Side-chain choices in a minibinder for an actinomycete monooxygenase domain

The target was an antibiotic biosynthesis monooxygenase domain-containing protein from Actinomycetes, possibly one domain of a longer chain. The site combined a helical stretch, a glycine-rich loop and neighboring strands. Since glycine has no side chain, such a surface can leave its backbone open to close packing and hydrogen bonds.

Target sequence: MSAVIVVATISPQPGKEDEVRAAILTAIDKVHQEPGCELYALHQSATGNEFVMIEKWETADALKVHGGAPALTELGGAIGGLLAGPLDVKTFTAVPAGDADKGAL

Starting binder, 66 residues: EKELTEEEVKAYIWFFLGLAQYRGFNKEEQEEVAEYMRKEAKKKGKITYKELFKIYKEALYIIKNR

In silico complex, binder last:
Amino acid sequence: MSAVIVVATISPQPGKEDEVRAAILTAIDKVHQEPGCELYALHQSATGNEFVMIEKWETADALKVHGGAPALTELGGAIGGLLAGPLDVKTFTAVPAGDADKGAL
Amino acid sequence: EKELTEEEVKAYIWFFLGLAQYRGFNKEEQEEVAEYMRKEAKKKGKITYKELFKIYKEALYIIKNR
Repeated sequence: MSAVIVVATISPQPGKEDEVRAAILTAIDKVHQEPGCELYALHQSATGNEFVMIEKWETADALKVHGGAPALTELGGAIGGLLAGPLDVKTFTAVPAGDADKGAL
Repeated sequence: EKELTEEEVKAYIWFFLGLAQYRGFNKEEQEEVAEYMRKEAKKKGKITYKELFKIYKEALYIIKNR
């Protein structure tokens, strides 16, 4: 079984960035308790207007379960109406290289 | 329960398409989910988040079982 890396891009409406960030931070604690969650780390763009969640899931099945889990359902209720564009979710498999600590998540 | 404006429904559908991506739906399947949700939301007129979420789950079931 191969771990799955996810890059999810969240684009808040102008002026809603702080509200969206706060809601995501609340969801993070719950996501960290989900089976197979190995990384779920929020990043904000340098311009402040976008967020990227960088994720690692033990298996593709764990990721599928995450997509229907309570944390995202509750997050949807809090921020779904505050988006300025599609929530984008891209999946990847690591290509480990070089130093083990620097070359893979 | 809060009734959603038309603009809020549009934004919520964007969120649900993200959830569909987590579940492995490709772009064609995502558009089918979005179209189903738009049509069902329009039929209802006044809609809450819970009702829209139910419509999303219906879309997933229909497309998965096709």

The target's helical stretch ran from Leu63 to Ile79 and its loop from Gly80 to Leu87, with Val89 on a strand. The binder met this surface mainly with its first helix, supported by its third. All structures and binding outcomes here were computed predictions, and none was measured experimentally. Each mutant of the binder was built on, and compared with, the best design so far, called the baseline.

The first mutant combined Trp14→Ile and Gln21→Asn in the binder's first helix. Trp14 had lain against the target's loop from Leu83 to Pro86, while Gln21 had packed on target Val89 and hydrogen-bonded to the backbone of Leu87 and Val89. The mutant was far inferior by the score and was discarded. No reliable bound arrangement emerged, so there were no new contacts to interpret. Losing the broad tryptophan ring was a plausible cause, but this pair could not separate the two mutations.

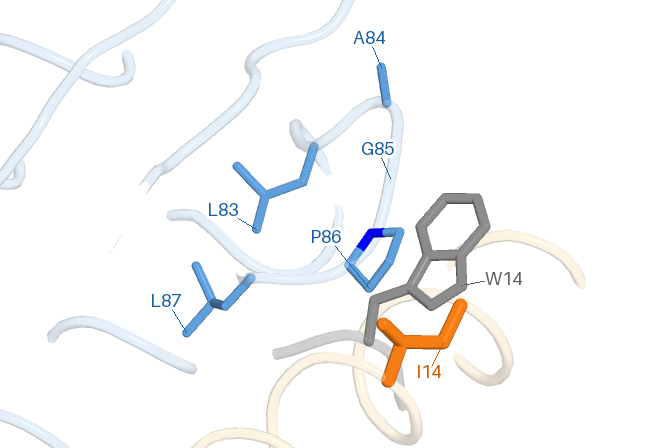
Trp14→Ile beside target Leu83 through Leu87, with the old side chain in gray, the new one in orange and target residues in blue. Dashes in these pictures mark polar contacts in a single prediction; the text goes by what most predictions agree on, which may be fewer bonds.

Lys64→Tyr, in the third helix, replaced a binder lysine that sat near the target's own Lys64, a like charge. Predicted binding was essentially unchanged, and the baseline stood. The tyrosine found no lasting partner, although binder Gln21 gained contact with target Asp88. The repulsion had probably cost little, as is common for flexible charges that can move apart in water.

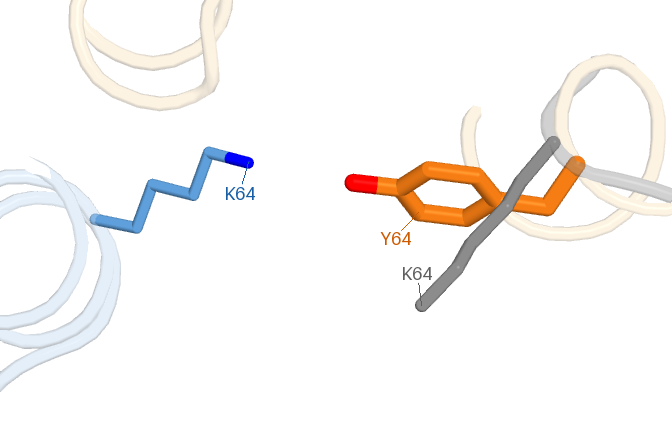
Lys64→Tyr in the binder, shown with the target's Lys64.

Leu19→Val shortened a first-helix side chain that packed against target Leu72. This mutant underperformed in silico and was dropped. Valine still reached Leu72, but contacts shifted nearby: binder Trp14 gained a backbone hydrogen bond to target Leu87, while binder Gln21 lost its bond there. Valine's shorter reach and weaker preference for helices may both have mattered.

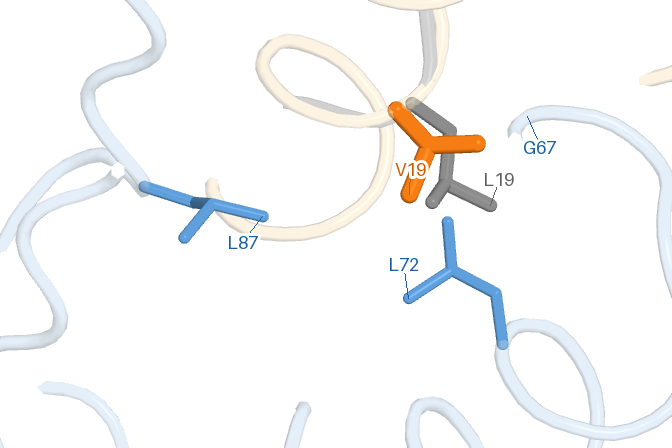
Leu19→Val with target Gly67, Leu72 and Leu87.

Leu19→Arg put a long, charged side chain at the same contact with target Leu72. Predicted binding was reduced, so leucine stayed. Arginine kept the packing and added hydrogen bonds to target Thr73 and the backbone of Gly67. Those bonds presumably failed to repay the cost of immobilizing a flexible, charged group and partly stripping it of water.

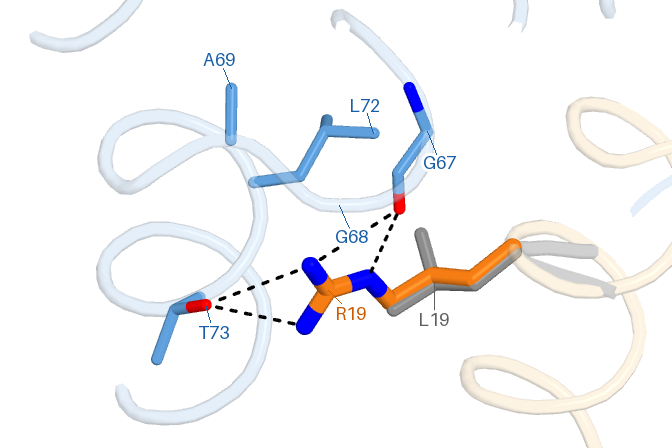
Leu19→Arg with target Gly67, Gly68, Ala69, Leu72 and Thr73.

Ala11→Ser added a hydroxyl to a first-helix residue that rested on target Gly81. The mutant was superior by the score and became the baseline. Serine kept that contact and hydrogen-bonded to the target backbone at Gly80, Leu82 and Leu83. Elsewhere, binder Trp14 gained a backbone bond to target Leu87, and binder Tyr49 lost its bond to Gly77. The hydroxyl seemed to satisfy the loop's exposed polar groups while adding very little bulk.

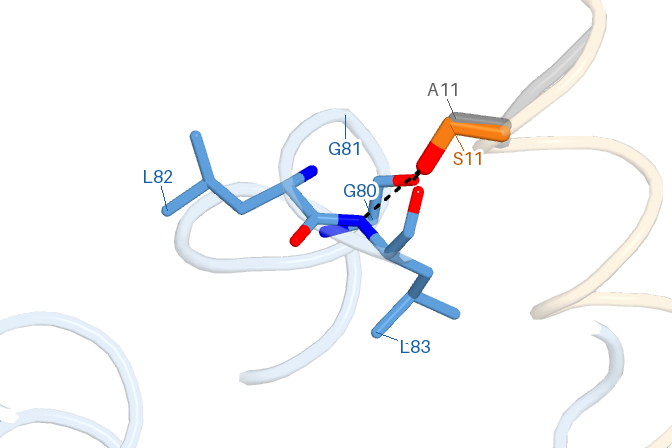
Ala11→Ser with target Gly80, Gly81, Leu82 and Leu83.

Glu8→Val and Leu19→Ala came together in the first helix. Glu8 had only grazed target Gly80 and Gly81, whereas Leu19 had packed on Leu72. Predicted binding fell sharply, and neither mutation was kept. Val8 remained marginal, and Ala19 merely brushed target Leu72 and Leu87. Lost hydrophobic packing at position 19 would fit the earlier valine result, though a contribution from Val8 could not be excluded.

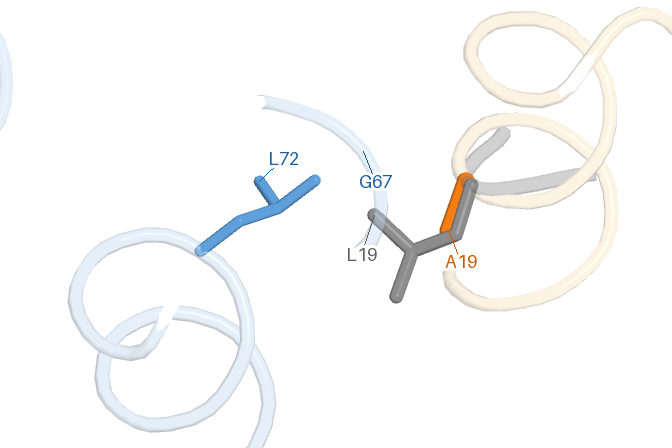
Leu19→Ala with target Gly67 and Leu72.

Phe15→Val and Phe53→Leu removed an aromatic ring from each of the binder's contacting helices. Phe15 had spanned target Gly76, Gly80, Leu83 and Leu87, and Phe53 had touched Thr73. The pair was inferior by the score and was set aside. Leu53 still met Thr73, but Val15 reached only Gly76, and binder Ser11 lost its bonds to target Leu82 and Leu83. This suggested, without isolating the effect, that the ring at position 15 helped seat the helix against the loop.

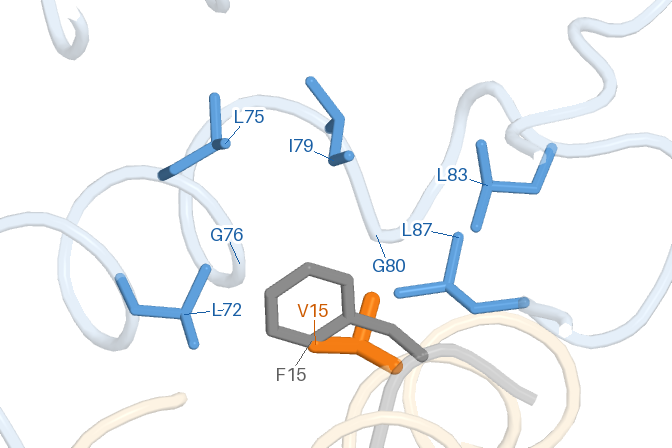
Phe15→Val with target Leu72, Leu75, Gly76, Ile79, Gly80, Leu83 and Leu87.

Ser11→Tyr exchanged the small residue bonded to target Gly80, Leu82 and Leu83 for a large one that also carried a hydroxyl. It underperformed in silico, and serine was retained. Tyrosine packed on Gly81 but made none of those bonds, and binder Phe15 lost contact with target Gly80. The hydroxyl was probably held too far from the helix to do the same job.

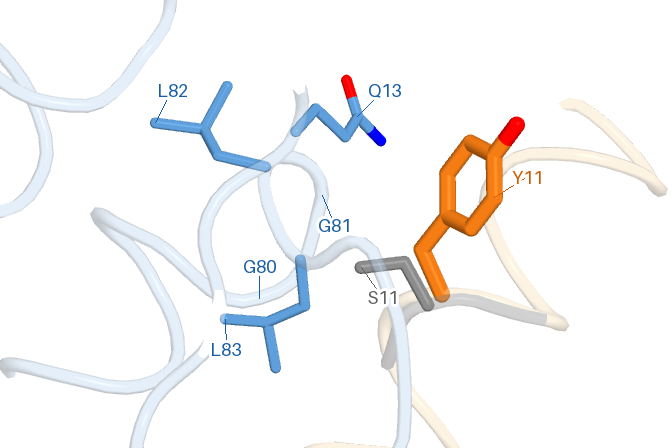
Ser11→Tyr with target Gln13 and Gly80 through Leu83.

Trp14→Asn, made alone, replaced the residue that covered target Leu83 through Pro86 and shared a backbone bond with Leu87. Predicted binding was greatly reduced, leaving the baseline in place. Asparagine touched only Gly85 and Pro86, and binder Ser11 lost its bond to target Leu82. A small amide apparently could not replace a wide, flat ring on this largely nonpolar stretch.

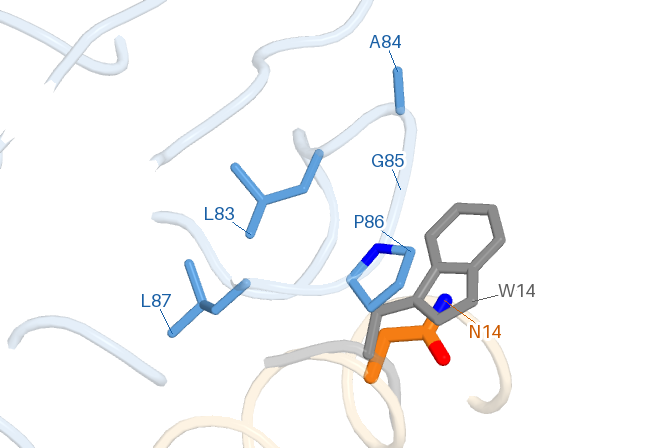
Trp14→Asn with target Leu83 through Leu87.

Tyr12→His, in the first helix, was paired with Phe53→Leu. Tyr12 had packed on target Gly80 and Gly81 and bonded to the backbone of Gly77 and Gly80, while Phe53 had rested on Thr73. This mutant outperformed the baseline in silico, and both mutations were carried forward. His12 kept the packing and the Gly80 bond, exchanging the Gly77 bond for one to Gly81. Leu53 stayed on Thr73. Binder Tyr49 regained its bond to target Gly77 and binder Phe15 reached Leu75, although the backbone bond from Trp14 to Leu87 disappeared. A compact polar ring may have suited the glycines better, but the credit belonged to the pair.

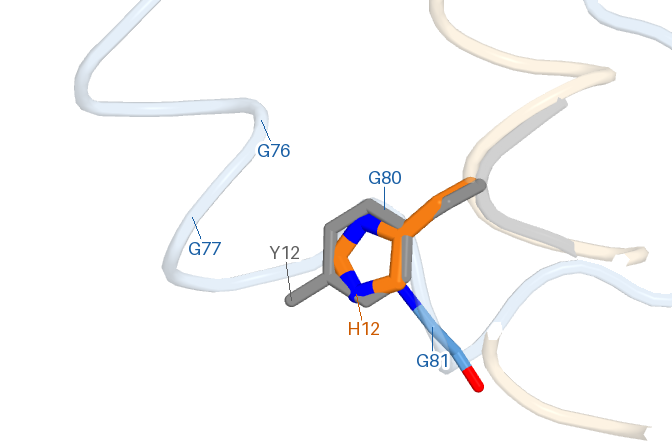
Tyr12→His with target Gly76, Gly77, Gly80 and Gly81.

Trp14→Asn was then combined with Leu19→Tyr, altering the binder's contacts with both the target's Leu83 to Pro86 segment and Leu72. By the score the mutant was much inferior, and it was abandoned. It gave no dependable model of the complex. Asn14 alone had already caused a large predicted loss, so little could be concluded about Tyr19.

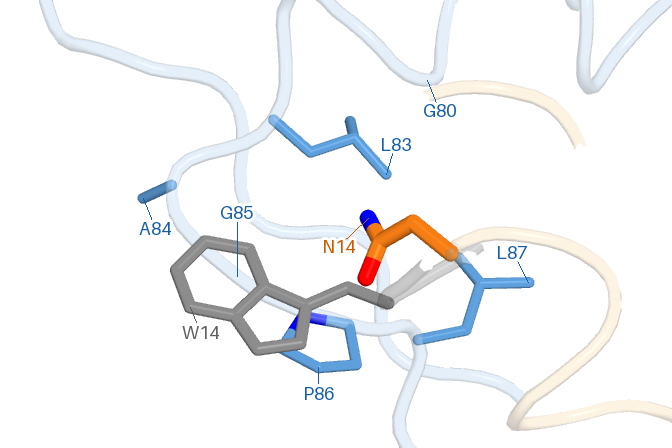
Trp14→Asn with target Gly80 and Leu83 through Leu87.

Phe15→Ser and Gln21→His formed another pair. In this baseline, Phe15 contacted target Leu75, Gly76, Ile79, Gly80, Leu83 and Leu87, and Gln21 still bonded to the backbone of Leu87 and Val89. The mutant underperformed badly in silico and was not kept. Ser15 scarcely reached the target, while His21 retained the bond and packing at Val89 but not the Leu87 bond. Emptying the hydrophobic space between the target's helix and loop was the likelier cause.

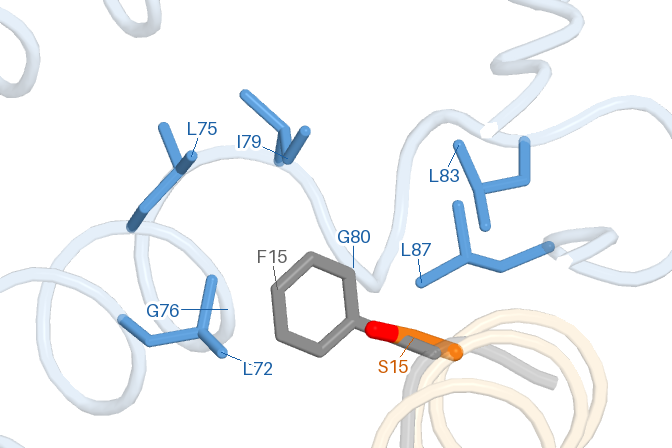
Phe15→Ser with target Leu72, Leu75, Gly76, Ile79, Gly80, Leu83 and Leu87.

Lys2→Arg, in a binder loop, accompanied Tyr22→Leu in the first helix. Lys2 had no stable target contact. Tyr22 had hydrogen-bonded to target Glu55 and packed against it, Leu63, His66, Gly67, Leu72 and Val89. Predicted binding improved, and the double mutant became the baseline. Arg2 also stayed clear of the target, and Leu22 touched just Leu63, Gly67 and Val89. Binder Arg23 gained contact with target Gly68, while binder Gln21 lost its Leu87 bond. The contacts did not readily explain the gain. Leucine may have fitted more comfortably, but neither mutation was tested alone.

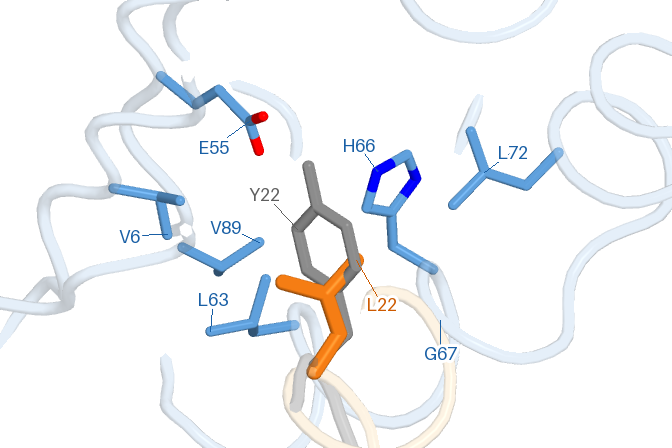
Tyr22→Leu with target Val6, Glu55, Leu63, His66, Gly67, Leu72 and Val89.

Glu8→Gln and His12→Ala both faced the start of the target's loop. Glu8 had skimmed Gly81, and His12 had packed on Gly80 and Gly81, by now bonding to the backbone of Gly76 as well as theirs. The mutant was inferior by the score, so the baseline held. Gln8 packed on Gly81, but Ala12 kept only its packing and backbone-to-backbone bond with Gly80. The new glutamine contact probably could not offset the missing histidine ring.

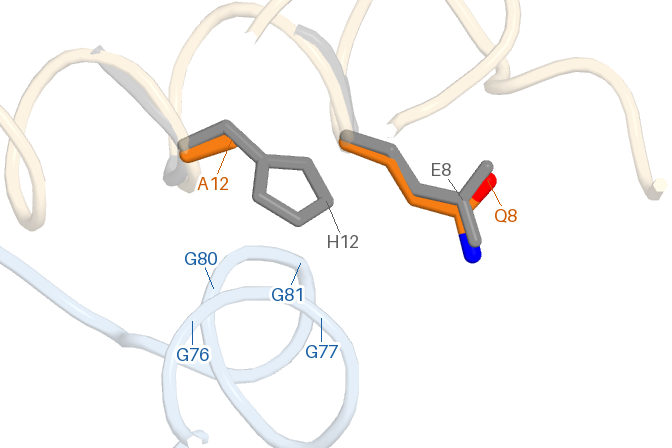
His12→Ala and Glu8→Gln with target Gly76, Gly77, Gly80 and Gly81.

Trp14→Leu and Gln21→Arg changed the residues lying on the target's Leu83 to Pro86 segment and on Val89. Predicted binding was reduced, and both were discarded. Leu14 covered only Gly85 and Pro86, and binder Phe15 lost touch with target Leu83. Arg21 still packed on Val89 but bonded to target Thr91 in place of the Val89 backbone. Either change could have contributed, though the result fitted a need for breadth, beyond simple hydrophobicity, at position 14.

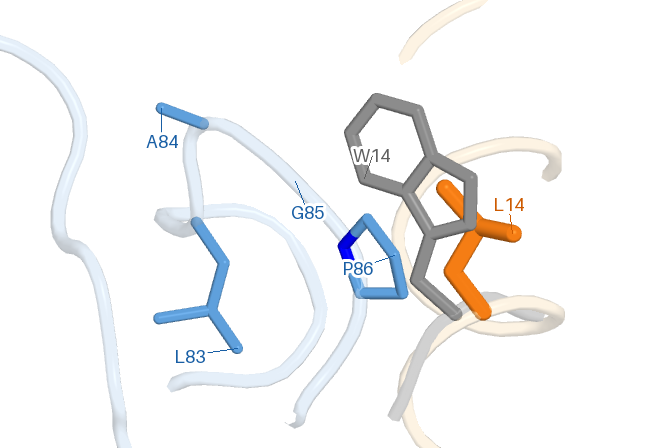
Trp14→Leu with target Leu83, Ala84, Gly85 and Pro86.

Leu19→His and Leu22→Met replaced the binder leucine on target Leu72 and the one on Leu63, Gly67 and Val89. In silico the pair underperformed, and the leucines remained. Both new residues kept the same partners, so the contacts offered no explanation. Histidine's polarity or methionine's flexibility might have been responsible.

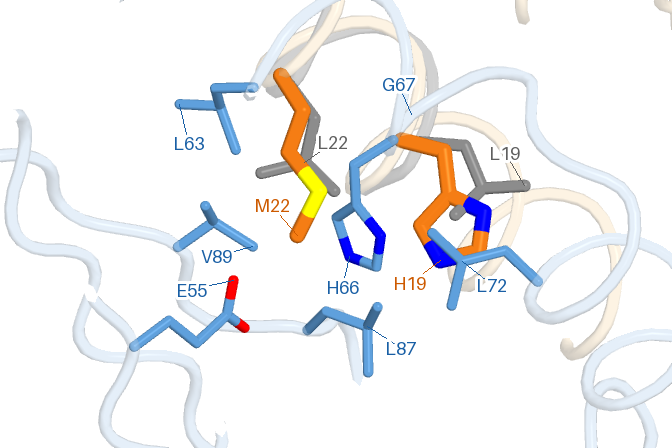
Leu22→Met and Leu19→His with target Glu55, Leu63, His66, Gly67, Leu72, Leu87 and Val89.

Gln21→Asn, on its own, shortened the amide that packed on target Val89 and bonded to its backbone. Predicted binding was about the same, and glutamine stayed. Asparagine preserved both interactions, so either length seemed adequate. This pointed to Trp14→Ile as the main problem in the first mutant, although the baseline had since changed.

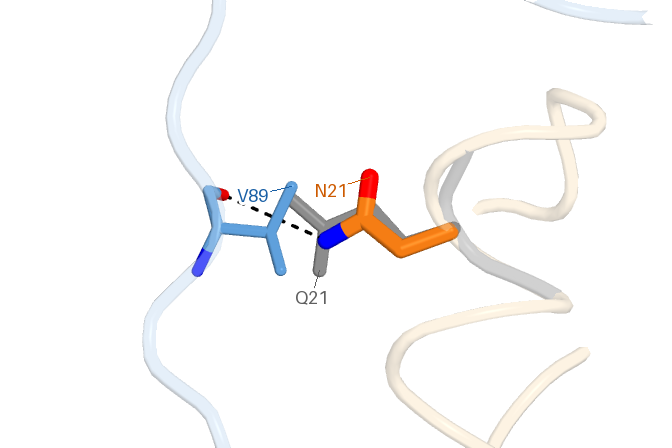
Gln21→Asn with target Val89.

The best design overall carried Lys2→Arg, Ala11→Ser, Tyr12→His, Tyr22→Leu and Phe53→Leu. It was far superior to the starting binder by the score, and its interface was predicted with confidence.

Final binder sequence: ERELTEEEVKSHIWFFLGLAQLRGFNKEEQEEVAEYMRKEAKKKGKITYKELLKIYKEALYIIKNR

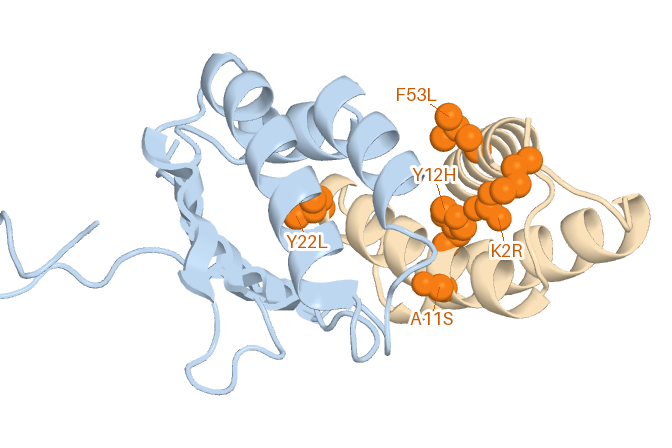
The final complex, with the target in pale blue, the binder in pale orange and side chains that differ from the start as orange spheres.

For this target, the predictions favored broad hydrophobic side chains beside well-placed partners for the exposed backbone. On the binder, that meant tryptophan at 14 across the target's Leu83 to Pro86, phenylalanine at 15 between its helix and loop, and leucine at 19 against Leu72. The target's glycine-rich loop favored a small hydroxyl at binder position 11 and accommodated a polar ring at 12, while either amide at 21 served the Val89 backbone. Leucines at 22 and 53, like His12, were supported only as members of pairs. Binder Arg23 and Tyr49 also contacted the target's helical stretch but were never varied.

The predictions argued against shrinking binder positions 14 or 15, placing a bulky ring at 11, stripping position 12 to alanine, or putting shorter or polar residues at 19. They also cautioned against judging a design by how many contacts it makes, since extra hydrogen bonds accompanied a loss with Arg19 and a smaller footprint accompanied a gain with Leu22.